Student: The target is a MazF family toxin from Secundilactobacillus malefermentans: MNEIVTVFIEYTEINGGKKRPALVYQRNEESLILLRITSHFENKSAKIKKQYYHIDKWEQANLAKESWIDVGSTETFPAHGLNLKVIGQLSLLDKVGLSKFIENFYHQ

The starting minibinder has 73 residues: DEDDEPTPEEERELRRRARRLARRQPLTPGETYTLTLSSGKTVTAKFQSESNAGRLLFVYDPDGSGVLNAVQV

Predicted structure:
């Protein structure tokens, strides 16, 4: 899937909840597998940057900022009932680019 | 919506807290635990998963509506 969502996440050590953008990577019967989206690229180590796919058409996906998809950090959520909102979807260019990026990252 | 993610300092604190919680007791997916949010609010949340970065994910229903909020430790 290529849907872009925001998920409301609360924390035990951080004030208030945060809405985080994520890519819906897979939907199974019981689970929703999300990839983290971040606009914070510059401060990451070179190793971490290697797992960050740059979204080319991030404005078309309704993201407010230049953003990257972290293909190395999957999170598994319940498939149903999760407090999330669909905000957009990846362009065809990025859908293809992400697919190639993931293949290269995991089949090196 | 905007890119509203934890800062590097917040990420380190979340990871440290997750290690302390996991060290205290083994966590079982599907079982419920009492969590204290930073506001002081306590919630009873179901343990969902541990990420490869060591963060713990829980879910709970804050108002009984069937809509789940995620809590990350």

Where do they meet?

Tutor: The binder's fourth strand pairs with the target backbone at Glu10, and neighbouring side chains cover target Phe77 and Pro78. Its opening loop and first helix lie against target Tyr11, Ile14 and His40. All structures and binding outcomes here are computed predictions, not measurements.

Student: The first trial is E13Y/G66I/Q72W. How does it affect the favourability of binding?

Tutor: Predicted favourability goes down, so the starting design stays the parent, the best so far. Binder Glu13 sits near the like-charged target Glu13, Gly66 grazes target Gly81, and Gln72 hydrogen-bonds to target Glu10 and Glu75. Tryptophan may fit that polar spot poorly, but the variant has no reliable pose to inspect.

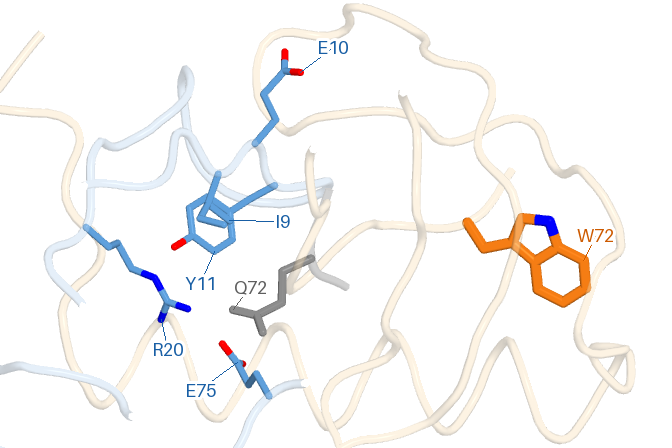
Q72W with target Glu10, Tyr11 and Glu75; the old side chain is gray, the new one orange and target residues blue. In every panel, a dashed line is a polar contact in that particular model; the discussion ignores those that don't recur across predictions.

Student: How would E10D/Q48M/Q72E change engagement with the target?

Tutor: It strengthens predicted engagement, giving a new parent. Binder Glu72 gains a salt bridge to target Arg36 and a backbone bond to Thr12, despite the nearby negative Glu75. Binder Met48 adds target Thr76 to its Phe77 and Pro78 contacts, while binder Asp10 keeps touching target Ile14. The charge pair and extra packing plausibly help, though no swap is isolated.

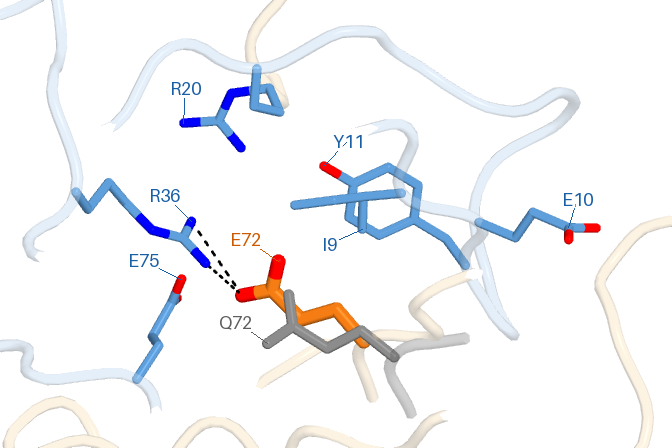
Q72E with target Glu10, Arg36 and Glu75.

Student: Would it bind better or worse after L14F/A70D?

Tutor: Far worse, by prediction. In the parent, helix residue Leu14 rests on target Tyr11 and Ile14, and binder Ala70 on target Ile9 and Phe77. The new contacts are uncertain, but burying aspartate against nonpolar side chains is probably costly.

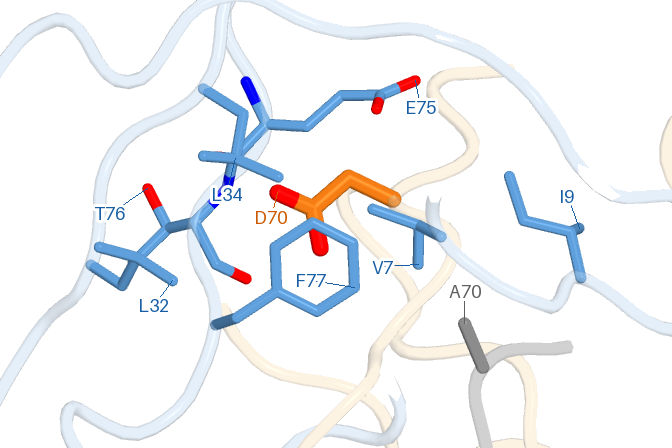
A70D with target Val7, Ile9 and Phe77.

Student: Does D3T/D10E impair binding?

Tutor: No, predicted binding improves, and both swaps carry forward. In the binder's opening loop, Asp3 only brushes target Lys65, whereas Thr3 settles against target Thr6 and Pro21. The restored binder Glu10 keeps target Ile14 and forms a salt bridge with Lys18, perhaps through its longer reach.

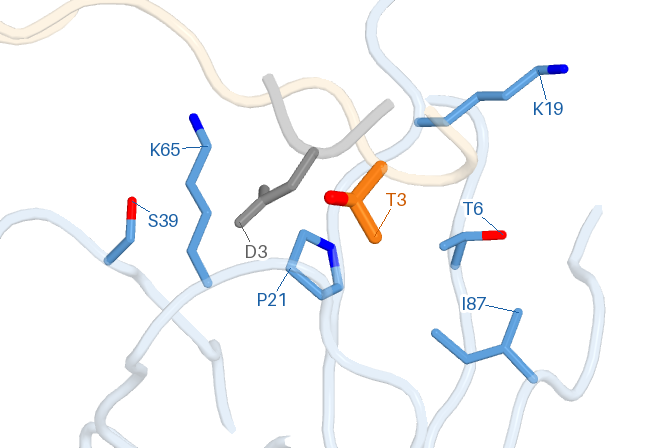
D3T with target Thr6, Pro21 and Lys65.

Student: Does T7M/P8F/E11D/A70S improve complementarity at the interface?

Tutor: No, modelled binding worsens greatly. Binder Thr7 skims target His40, Pro8 leans on that histidine, and Glu11 has no steady partner. Serine at binder position 70 would bring a hydroxyl to nonpolar target Ile9 and Phe77, a possible penalty, though no dependable pose shows it.

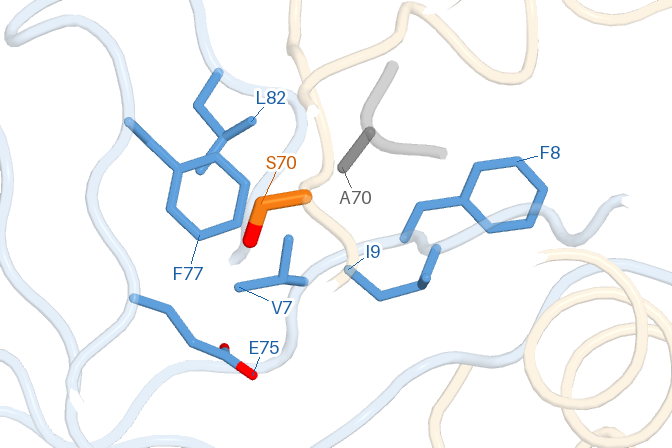
A70S with target Ile9, Phe77 and Leu82.

Student: Does D1Q/R17H/S38A/A70V give the target a stronger partner?

Tutor: Yes, a stronger one in the predictions, and it becomes the parent. Binder Val70 reaches target Leu82 as well as Ile9 and Phe77, apparently filling that hydrophobic patch better. Binder Gln1 engages target Asn62 and Ile87, where aspartate makes little contact. Binder Ala38 trades serine's hydrogen bond to target Ile14 for packing along Glu13 to Asn15, and binder His17 replaces a salt bridge to target Glu13 with a hydrogen bond. Their contributions cannot be separated.

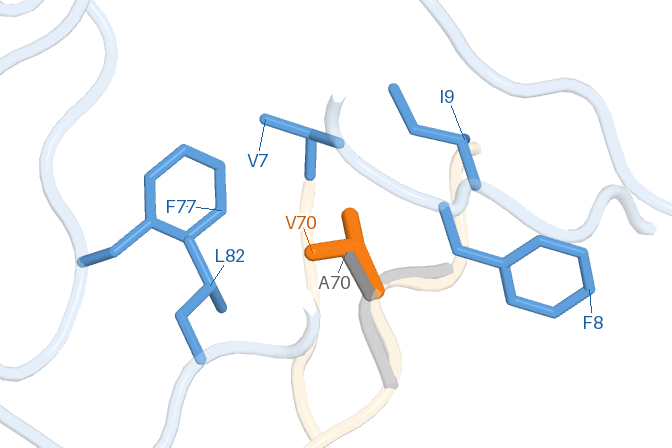
A70V with target Ile9, Phe77 and Leu82.

Student: What happens to the favourability of binding with N52Y/V67T/V71Y?

Tutor: Computed favourability drops sharply. The parent's Asn52 hydrogen-bonds to the backbone of target Gly72, its Val67 touches target Asn83, and its Val71 hardly reaches the target. Two tyrosines might crowd the interface, but without a trustworthy pose the cause stays open.

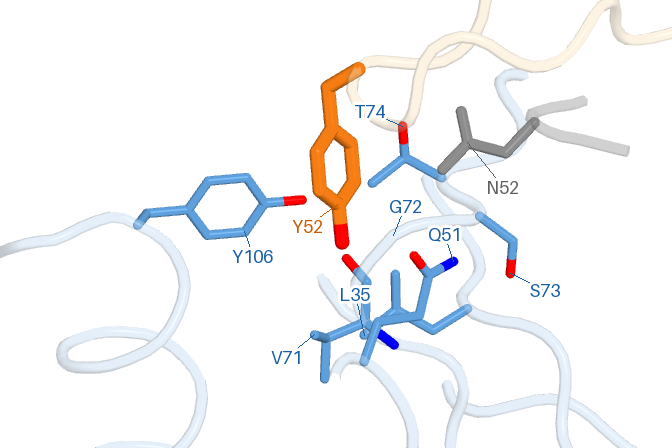
N52Y with target Gly72, Ser73 and Thr74.

Student: How would E10Q/E11I/L37F change engagement?

Tutor: It greatly weakens predicted engagement. In this parent, binder Glu10 and Glu11 form salt bridges with target Lys18 and Lys44, while binder Leu37 makes only glancing contact. The variant cannot be placed reliably, but losing both negative charges may matter.

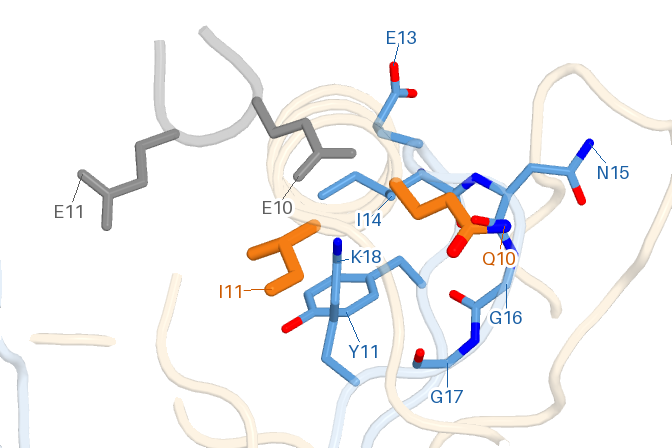
E10Q/E11I with target Tyr11, Ile14 and Lys18.

Student: Better or worse after E5I/P6T/L68P?

Tutor: Much worse, the prediction says, with no settled pose. Binder Glu5 hydrogen-bonds to target Thr38 and Ser39, and binder Pro6 lies against target Arg20. Binder Leu68 makes backbone bonds with target Gly81 and Asn83. Isoleucine has no polar side chain and proline no backbone NH, so both sets of bonds could suffer.

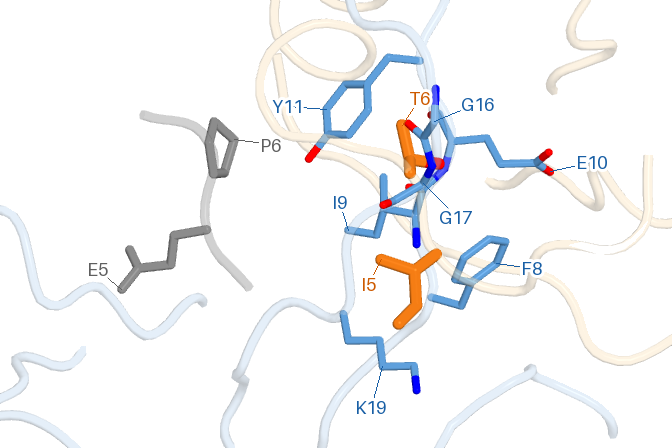
E5I/P6T with target Tyr11, Gly17 and Lys19.

Student: Does E11N/S49Y/L57N/V70F impair binding?

Tutor: Yes, predicted binding is severely impaired. The swaps remove binder Glu11's charge opposite target Lys44, enlarge the barely engaged binder Ser49, and make binder Leu57 polar beside target Phe77. Phenylalanine may also overfill the space binder Val70 occupies, although the new geometry is unclear.

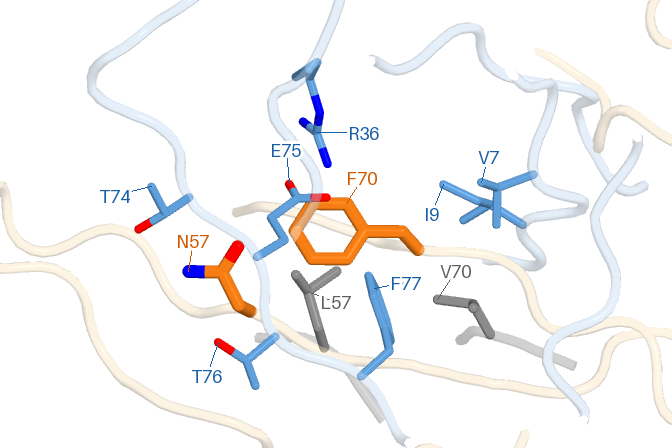
L57N/V70F with target Ile9, Glu75 and Phe77.

Student: Does E5W/N52L/V67F improve complementarity?

Tutor: No, computed binding is far worse. Binder Glu5 and Asn52 lose the groups that bond to target Thr38, Ser39 and Gly72, and binder Val67 grows beside target Asn83. Lost hydrogen bonds and crowding are both plausible; no convincing pose distinguishes them.

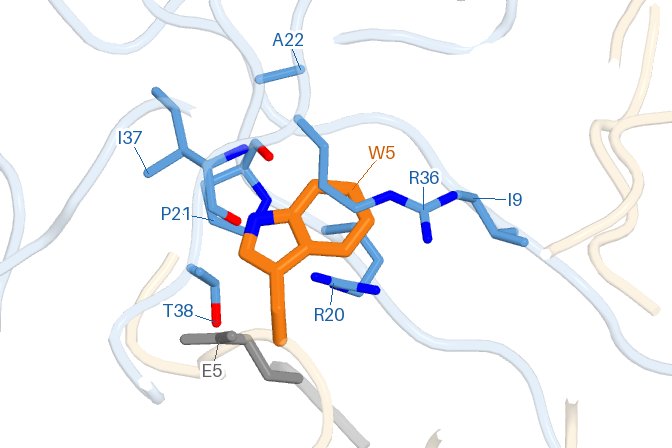
E5W with target Arg20, Arg36 and Thr38.

Student: Is L37E/V59A/L68R a stronger partner than the parent?

Tutor: No, it is expected to be much weaker. Binder Val59 and Leu68 together cover target Phe77, Pro78 and Leu82. Shrinking one and charging the other probably spoils that hydrophobic cover. Binder Leu37 scarcely meets the target, so contacts say little about its swap, and the variant's placement is uncertain.

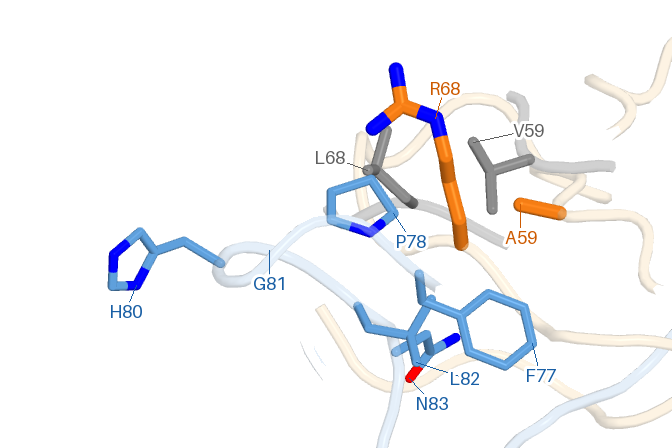
V59A/L68R with target Phe77, Pro78 and Leu82.

Student: How does S49Q/L56P/V73E affect the favourability of binding?

Tutor: Predicted favourability goes up, making this the parent. Where binder Ser49 barely reaches, the longer Gln49 hydrogen-bonds to the backbone of target Thr74 and Thr76. Binder Glu73 keeps valine's contact with target Thr12 and adds a backbone hydrogen bond. Binder position 56 has no steady contact either way. The gains seem to outweigh bonds lost by binder Glu11 and Asn52.

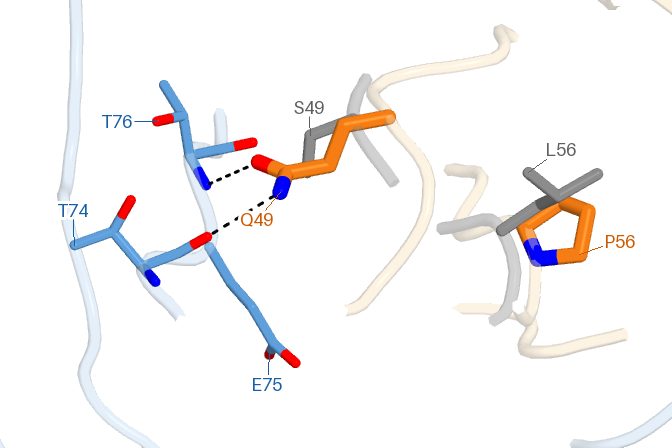
S49Q/L56P with target Thr74, Glu75 and Thr76.

Student: What would E10D/E72R/E73Q do to engagement?

Tutor: It sharply weakens modelled engagement, leaving no reliable pose. Binder Glu72 pairs with target Arg36, which an arginine would probably repel. Shortening binder Glu10 may cost its bridge to target Lys18, though aspartate there belongs to an earlier improvement. Binder Glu73 bonds to target Thr12 through its backbone, which glutamine could also do.

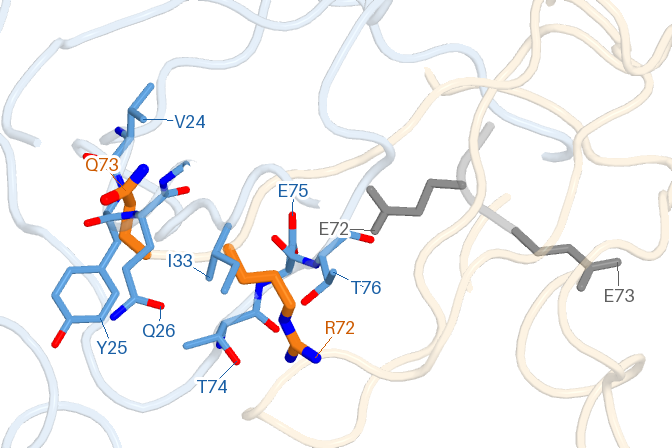
E72R/E73Q with target Thr74, Glu75 and Thr76.

Student: Would it bind better or worse after Q1E/A38K/V70A?

Tutor: Far worse, according to the prediction. Binder position 1 gains a charge beside target Asn62 and Ile87, and lysine may crowd binder Ala38's place against target Glu13 to Asn15. Binder Ala70 would probably give up target Leu82, but earlier parents dock with alanine, so it seems insufficient to explain why this variant finds no clear pose.

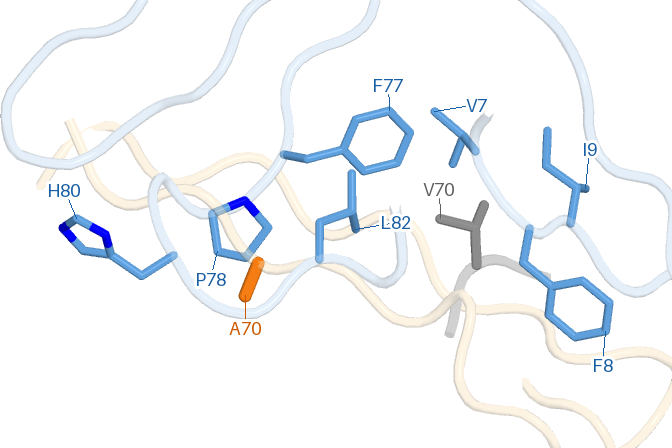
V70A with target Ile9, Phe77 and Leu82.

Student: Does E2M/E5S/L14K/V71K impair binding?

Tutor: Yes, predicted binding suffers greatly. Binder Glu2 is peripheral, but serine cannot keep binder Glu5's salt bridge to target Arg20. Lysines replace binder Leu14, against target Tyr11 and Ile14, and binder Val71, against target Glu10. The lost bridge and a charge on nonpolar surface are suspects, unconfirmed by any firm pose.

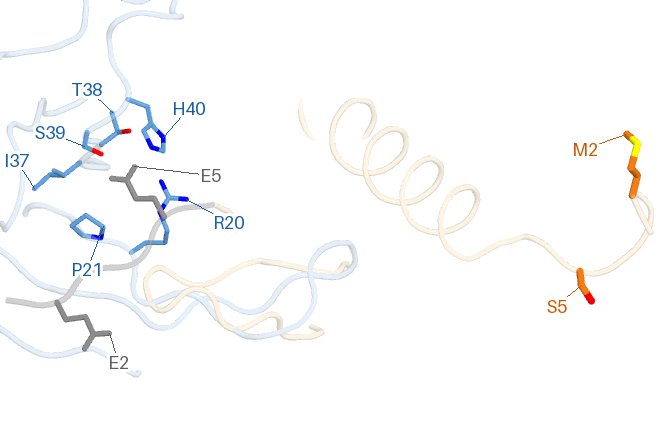
E2M/E5S with target Arg20, Thr38 and Ser39.

Student: Which design comes out best overall?

Tutor: The parent that S49Q/L56P/V73E produces, predicted to bind far better than the start. It carries D1Q/D3T/R17H/S38A/Q48M/S49Q/L56P/A70V/Q72E/V73E: QETDEPTPEEERELRRHARRLARRQPLTPGETYTLTLASGKTVTAKFMQESNAGRPLFVYDPDGSGVLNVVEE

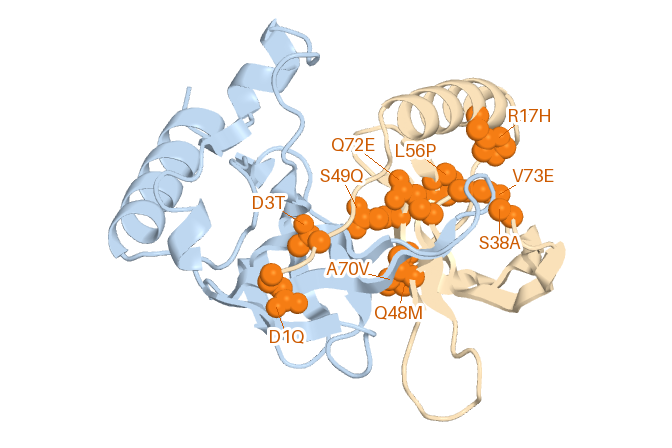
The final complex, with the target pale blue, the binder pale orange and side chains that differ from the start as orange spheres.

Student: So what does this target want from a binder?

Tutor: The predictions favor backbone pairing from binder positions 68, 70 and 72, alongside hydrophobic Met48, Val59, Leu68 and Val70 covering target Ile9, Phe77, Pro78 and Leu82. They favor binder glutamates at 5, 10 and 72, facing target Arg20, Lys18 and Arg36, with leucine at binder position 14, threonine at 3, a small residue at 38 and glutamines at 1 and 49.

They disfavor polar or bulky residues at binder position 70, proline or arginine at 68, tryptophan or arginine at 72, and losing the glutamate at 5. Because every trial combines swaps, each single-position preference remains an inference.